Scientist: The target is Peptidase S51 from an unclassified Cryobacterium.

Target sequence: MSIFLVAGGPTPAYLNALQTSIDAIARAIVQGASYIGFSAGAMIAPKVALIGGYTMNGTEVCTEEWAEGLAEITLKAGLGVVPFTVDVHAAQAGTLGRALSVVVNGLADRVVAIDENTAVVTTLHDPASIRIVGGGNAWTFEASDGQVTSSIRRAN

Starting binder: MLAILREAIARLPDDEPAVVVLSGPEDEEDLDDLDLEDLEEDEDDSPSVRRFKRMMRQILEEENLELVEGYVTPSRGFHYLIRRR

A model of the two together, with the target as the first chain:
């Protein structure tokens, strides 16, 4: 069993720096490696990656502290190892408004916002089915039939 | 972060690759340092880097894992390839 652990750094710069490694990461995963991303490594894991920002159409939707130096909320193609967009520090840093706004404004169909000291585990075989580990919640916002639904899950 | 990362590694399924995305404490996310290419302590390591290296070595030993390769990017991110011994 192999593990690719990805961490650290400002999210926009880190995604750019990983471009030369993306094929190697994809090959490792196809050959049976697991992926563990935390912080920036969690944020860049999705197919549609939330890179940063704190405003949606000029209106603040979360604290500037977690904006990664971007004003307007920005999404880019990420690693594609999960189908849902990820946000972090959900309750503790107040990124929930950002996560909801991304879905409400149609920038992603599903965002999972993760509390501190919390992990979301899935598999490549069934990536939409998630399991929660740790002490906090995973907050899911999902577009469905012209509306947005939300749910809160935690470890049992 | 040590507790959640340790728990995440311990909870990986045995029979298929997994994807884990996690959120750690805010203060442990300040590890954007070029000294993180390996887990050997250096006299010049900051306290945060030293603590992280010790934490990672402890997790790897406990889970019977080894670091195969580490990279630090020019933009101060890092990633590791880890495998079971």
């Amino acid at each position: 069993m192999s593990i690719f652990l990805v961490a650290g750094g400002p999210t926009p710069a880190y995604l750019n720096a990983l471009q030369t490694s993306i094929d190697a990461i994809a090959r490792a995963i196809v050959q049976g490696a697991s992926y563990i991303g935390f912080s920036a490594g969690a944020m860049i894991a999705p197919k549609v990656a939330l890179i940063g920002g704190y405003t949606m159409n000029g209106t603040e939707v979360c604290t500037e502290e977690w904006a990664e130096g971007l004003a307007e909320i920005t999404l880019k193609a990420g690693l594609g190892v999960v189908p849902f967009t990820v946000d972090v520090h959900a309750a503790q840093a107040g990124t929930l408004g950002r996560a909801l706004s991304v879905v409400v404004n149609g920038l992603a169909d599903r965002v999972v916002a993760i509390d501190e000291n919390t992990a979301v585990v899935t598999t490549l075989h069934d990536p939409a089915s998630i399991r929660i580990v740790g002490g906090g919640n995973a907050w899911t916002f999902e577009a469905s039939d012209g509306q947005v639904t939300s749910s809160i899950r935690r470890a049992n | 972060m040590l507790a959640i990362l340790r728990e995440a590694i311990a909870r990986l399924p045995d029979d298929e690759p997994a994807v884990v995305v996690l959120s750690g404490p805010e203060d442990e996310e300040d590890l954007d340092d070029l000294d993180l290419e390996d887990l050997e302590e250096d006299e010049d390591d900051s306290p945060s880097v030293r603590r992280f290296k010790r934490m990672m070595r402890q997790i790897l030993e406990e889970e019977n894992l080894e670091l195969v390769e580490g990279y630090v990017t020019p933009s101060r991110g890092f990633h590791y390839l880890i495998r079971r011994r």

All structures and binding effects discussed here are computed, not measured.

The first candidate is p.Ala18Glu, in the binder's first strand, where alanine makes backbone hydrogen bonds to target Ser34 and Tyr35. What happens?

Colleague: It is a better predicted binder and becomes the working design. Glu18 keeps those bonds, reaches target Val121 and forms a salt bridge with target Arg131. That charge pairing probably accounts for the gain.

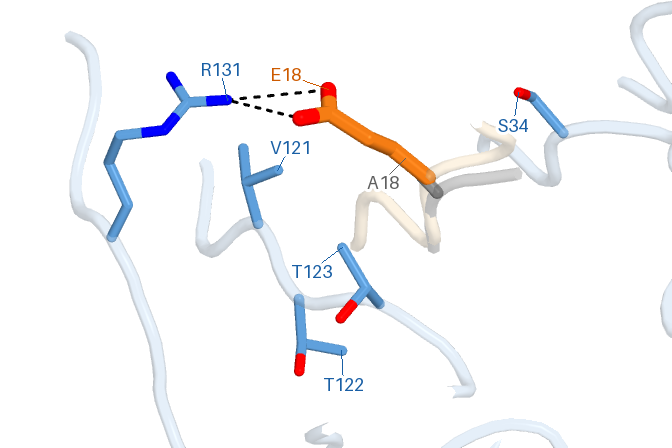
The p.Ala18Glu site, with the old side chain gray, the new one orange, and target residues, including Ser34, Val121 and Arg131, blue. These views use one predicted model apiece and draw its polar contacts as dashes; some don't hold up in repeat predictions, and the text doesn't count them.

Scientist: Binder Met56, in the second helix, only grazes target Leu5. What about p.Met56Ala?

Colleague: The modelled interaction gets much weaker. Ala56 has no stable target contact, and binder Ile4 loses target Thr118, Ala119 and Val133. Losing so light a touch at 56 hardly explains the drop, so methionine may also support the binder's own core.

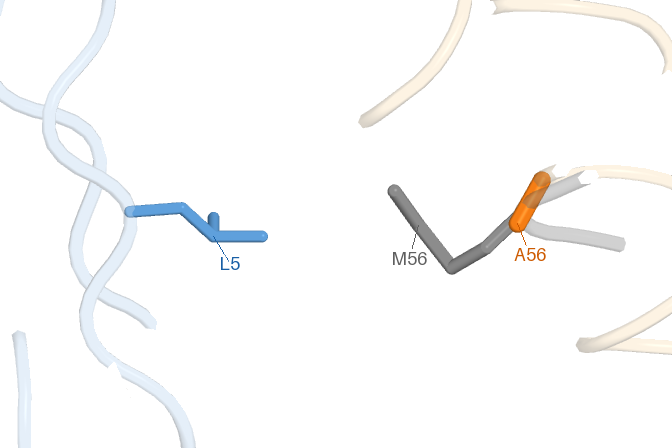
The p.Met56Ala substitution beside target Leu5.

Scientist: In the binder's third strand, Phe78 rests against target Ala7 and makes backbone hydrogen bonds to Ala7 and Tyr14. How does p.Phe78Met fare?

Colleague: It comes out behind in the prediction. Met78 keeps all those contacts, although binder Arg11 loses target Val133. Perhaps a flexible chain fills this space less well than a rigid ring.

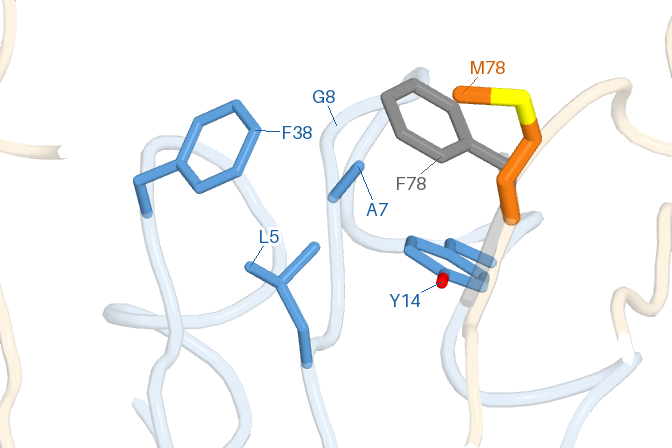
The p.Phe78Met substitution near target Leu5, Ala7 and Tyr14.

Scientist: And p.Leu22Tyr? That first-strand leucine pairs its backbone with target Gly37 and touches Phe38 and Ala119.

Colleague: It is predicted to be tolerated, with no clear gain, so leucine stays. Tyr22 adds target Asn117 and Thr118, while binder Ile4 gives up Thr118, Ala119 and Val133. The larger ring seems to trade contacts with its neighbour.

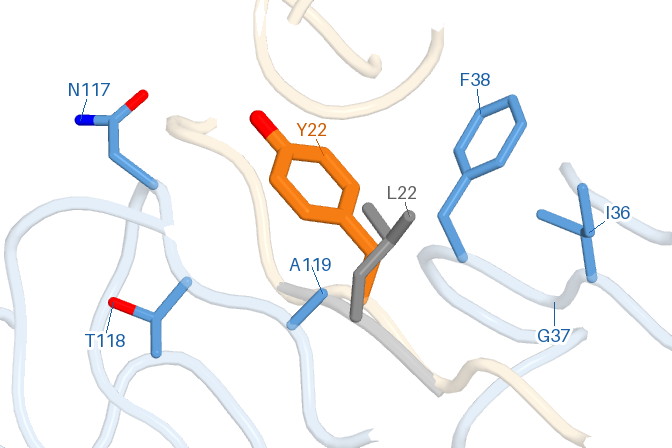
The p.Leu22Tyr substitution among target Phe38, Asn117, Thr118 and Ala119.

Scientist: Back at binder Phe78, which lies against target Ala7, what does p.Phe78Ser do?

Colleague: That candidate is inferior by the score. Serine preserves the backbone bonds but loses the packing against Ala7. Since methionine retains that packing and also falls behind, the ring's size and shape likely matter.

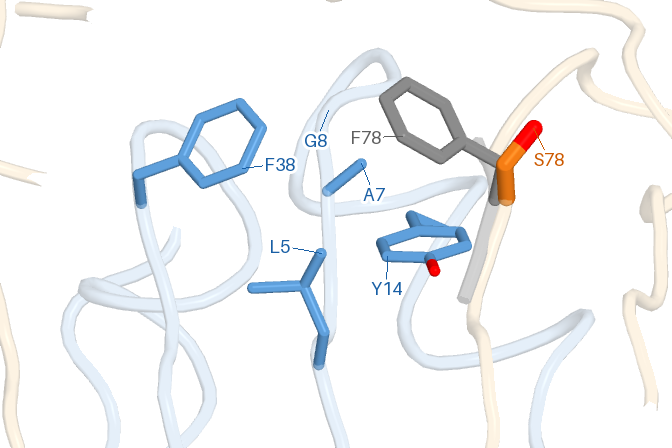
The p.Phe78Ser substitution near target Leu5, Ala7 and Tyr14.

Scientist: Binder Glu28 sits in a loop, just brushing target Phe38. What comes of p.Glu28Leu?

Colleague: The prediction is essentially level, and the working design stands. Leu28 does settle against Phe38, a chemically sensible pairing, but a contact from a possibly mobile loop may be worth little.

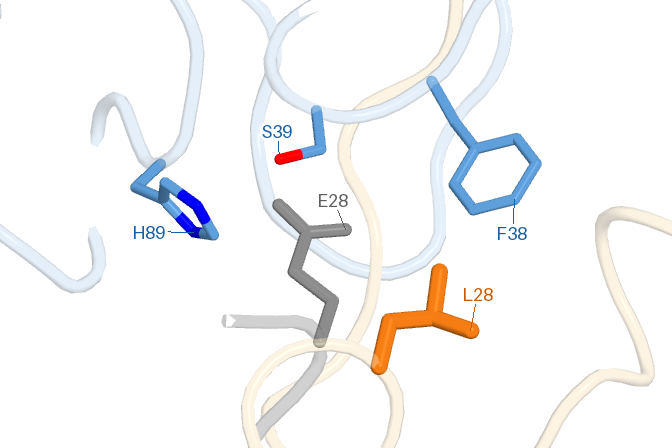
The p.Glu28Leu substitution with target Phe38, Ser39 and His89.

Scientist: In the same loop, binder Glu26 touches target Trp66 and lies near the like charge of target Glu65. How about p.Glu26Pro?

Colleague: The modelled interaction stays about the same, so this is not carried forward. Pro26 keeps Trp66, adds target Glu116 and removes the like-charge pairing. That repulsion is presumably mild, perhaps because water screens it.

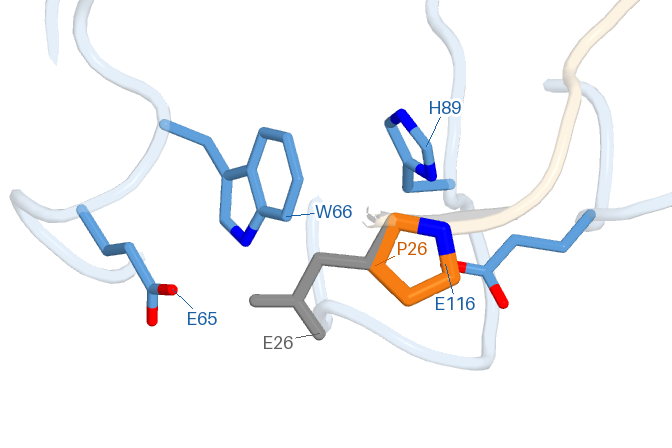
The p.Glu26Pro substitution with target Glu65, Trp66 and Glu116.

Scientist: Next is p.Leu81Tyr, in the binder's third strand. The leucine makes only glancing contact with target Ser2, Ile3 and Phe4.

Colleague: This comes out ahead in the prediction and joins Glu18 in the working design. Tyr81 lies against Ser2 and Phe4, and its broad ring probably covers that strand surface better. Elsewhere, binder Glu29 gains target Ser39, while binder Ile4 exchanges Thr118 and Val133 for Gly134.

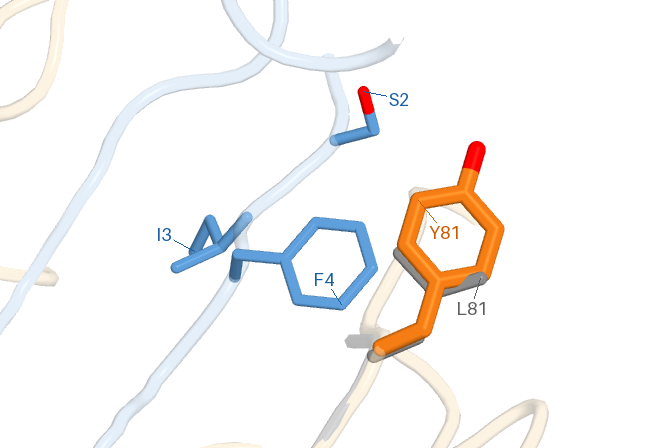
The p.Leu81Tyr substitution beside target Ser2, Ile3 and Phe4.

Scientist: What about p.Glu18Tyr? The binder's glutamate has backbone bonds to target Ser34 and Tyr35, touches Val121 and pairs with Arg131.

Colleague: The result is a far poorer predicted binder. Tyr18 keeps the backbone bonds and leans on Ser34, but both the salt bridge and the Val121 contact disappear. With glutamate ahead of alanine and tyrosine alike, the negative charge looks important, and the ring may also fit awkwardly.

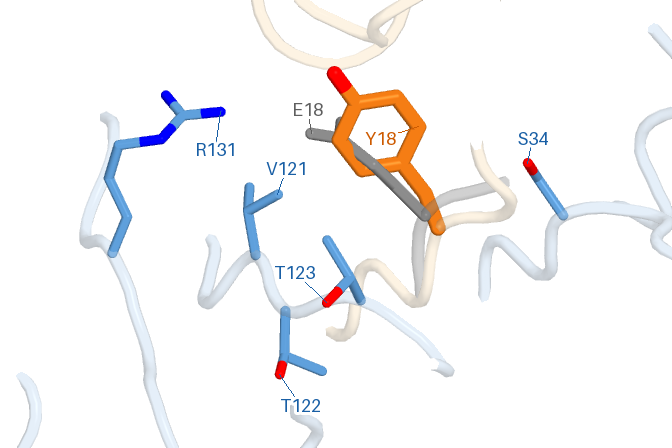
The p.Glu18Tyr substitution with target Ser34, Val121 and Arg131.

Scientist: Further along that strand, binder Val21 contacts target Ala42 and Ile114 and pairs its backbone with Val120. What does p.Val21Thr give?

Colleague: It is about even by the score, and valine remains. Thr21 loses Ile114 but holds Ala42 and the backbone bond. Threonine's similar branched shape, well suited to strands, probably makes it an adequate stand-in.

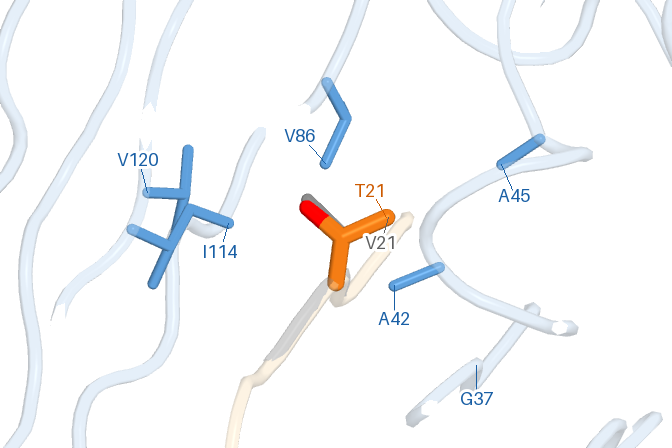
The p.Val21Thr substitution among target Ala42, Ile114 and Val120.

Scientist: Binder Leu36, in a loop, has no lasting contact with the target. What happens with p.Leu36Pro?

Colleague: It is predicted to be damaging. Pro36 makes no stable contact either, but others shift, with binder Ile9 losing target Ile36. The cause is unclear, though proline may restrict the loop in a way that disturbs the fold.

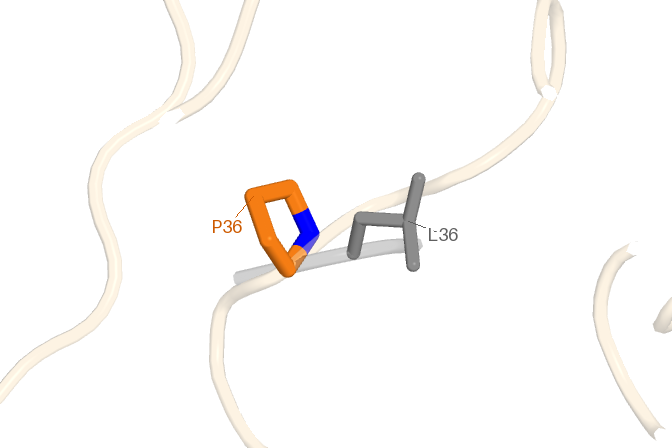
The p.Leu36Pro substitution, with no target residue near enough to be drawn.

Scientist: Binder Ser23 ends the first strand. It touches target Val88 and Ile114, hydrogen-bonds to the His89 backbone, and pairs with the Asn117 and Thr118 backbones. How does p.Ser23Glu do?

Colleague: The modelled interaction gets weaker. Glu23 keeps the strand pairing, hydrogen-bonds to target Ser39 and His89 and reaches Glu116, but loses Ile114 and serine's bond to the His89 backbone. Despite the new contacts, a long acidic chain probably suits this partly nonpolar spot beside Glu116 poorly.

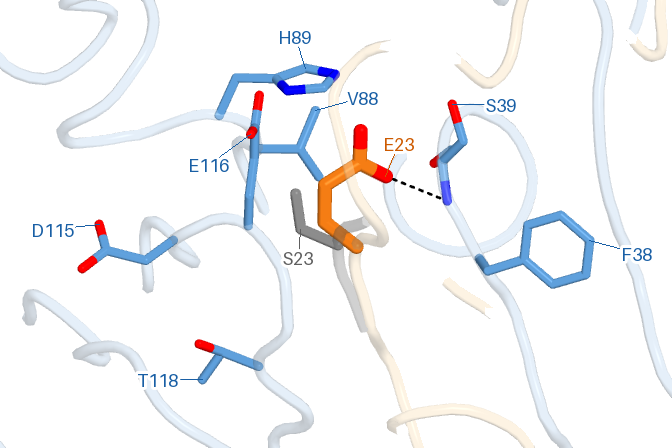
The p.Ser23Glu substitution among target Ser39, Val88, His89 and Glu116.

Scientist: Binder Met1 lies against target Phe38, with a backbone bond to Asn117. What about p.Met1Phe?

Colleague: It is a poorer predicted binder. Phe1 retains both contacts, yet binder Ser23 loses its backbone bond to target Asn117, and binder Gly24 its bond to His89. The stiff ring may nudge that segment out of place.

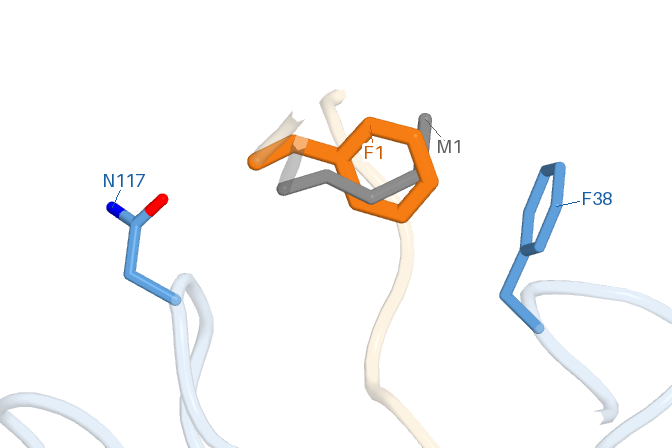
The p.Met1Phe substitution beside target Phe38 and Asn117.

Scientist: In the binder's first helix, Leu5 touches the target's own Leu5. What follows from p.Leu5Arg?

Colleague: It falls far behind in the prediction. Arg5 finds no stable target contact, the binder shifts position, and binder Met1 and Ile4 both lose target Asn117. A charged side chain probably cannot be accommodated in this hydrophobic patch.

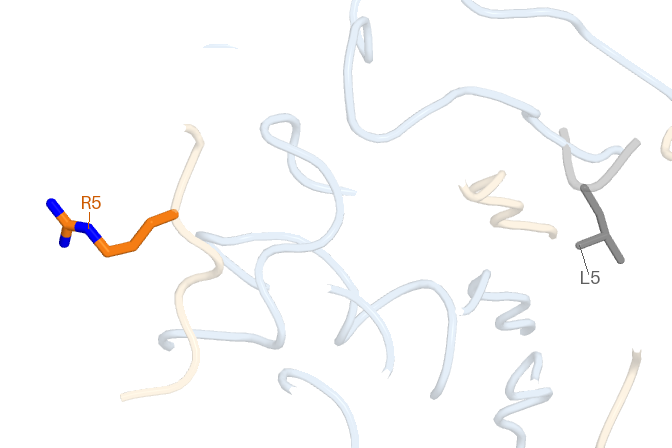
The p.Leu5Arg substitution, with the earlier binder overlaid on the candidate's pose and no target residue near enough to be drawn.

Scientist: Its helix neighbour, binder Ile4, touches target Asn117 and Gly134. And p.Ile4Arg?

Colleague: That is predicted to be severely damaging. Arg4 touches the same residues, but binder Met1 loses its bond to Asn117, and binder Glu29 loses target Ser39 and His89. The contacts explain this only partly; placing a charge where isoleucine sits may be costly.

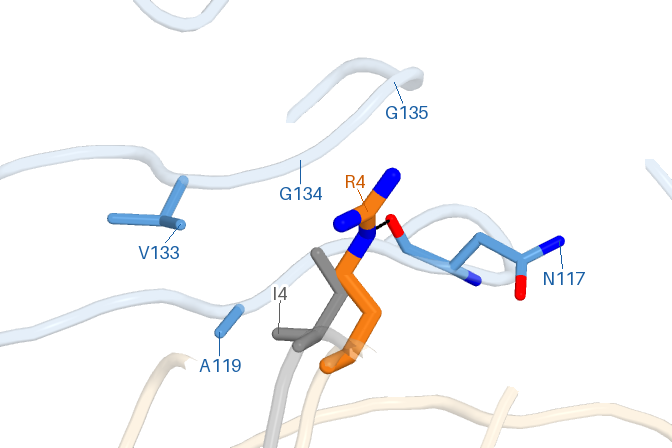
The p.Ile4Arg substitution near target Asn117, Val133 and Gly134.

Scientist: Which design is best overall?

Colleague: The one carrying p.Ala18Glu and p.Leu81Tyr. It is a far better predicted binder than the start, and its modelled interface is confident.

Final sequence: MLAILREAIARLPDDEPEVVVLSGPEDEEDLDDLDLEDLEEDEDDSPSVRRFKRMMRQILEEENLELVEGYVTPSRGFHYYIRRR

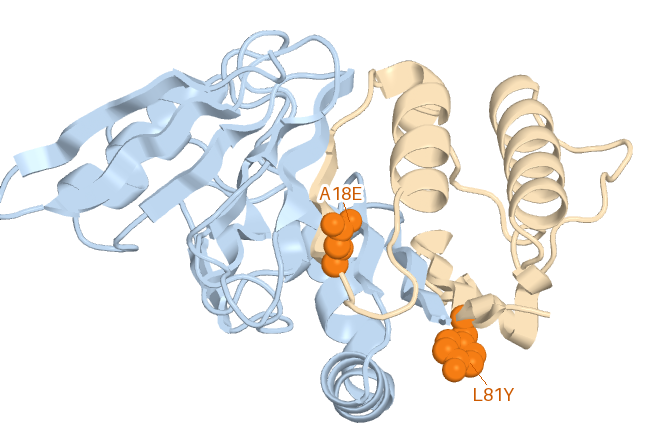
The whole final complex, with the target pale blue, the binder pale orange, and the side chains of binder Glu18 and Tyr81 as orange spheres.

Scientist: So what does this target want from a binder?

Colleague: The predictions favor an interface built on backbone pairing. Binder residues 18 to 23 run between the target strand containing Tyr35 and Gly37 and the one spanning Asn117 to Thr122, while binder residues 78 to 84 pair with target Met1 to Ala7.

On those binder strands, they favor glutamate at 18 facing target Arg131, small serine at 23, phenylalanine at 78 against target Ala7, and tyrosine at 81 over target Ser2 and Phe4. Around the strands, they favor hydrophobic side chains on the binder: methionine at 1 and 56, isoleucine at 4 and leucine at 5. Binder positions 21, 22, 26 and 28 accept the alternatives tried, without predicted benefit.

They argue against arginine at 4 or 5, tyrosine at 18 and alanine at 56 most strongly, and also against phenylalanine at 1, glutamate at 23, proline at 36, and methionine or serine at 78. Extra contacts alone do not reliably improve predicted binding; the side chain has to suit its surroundings in shape and charge.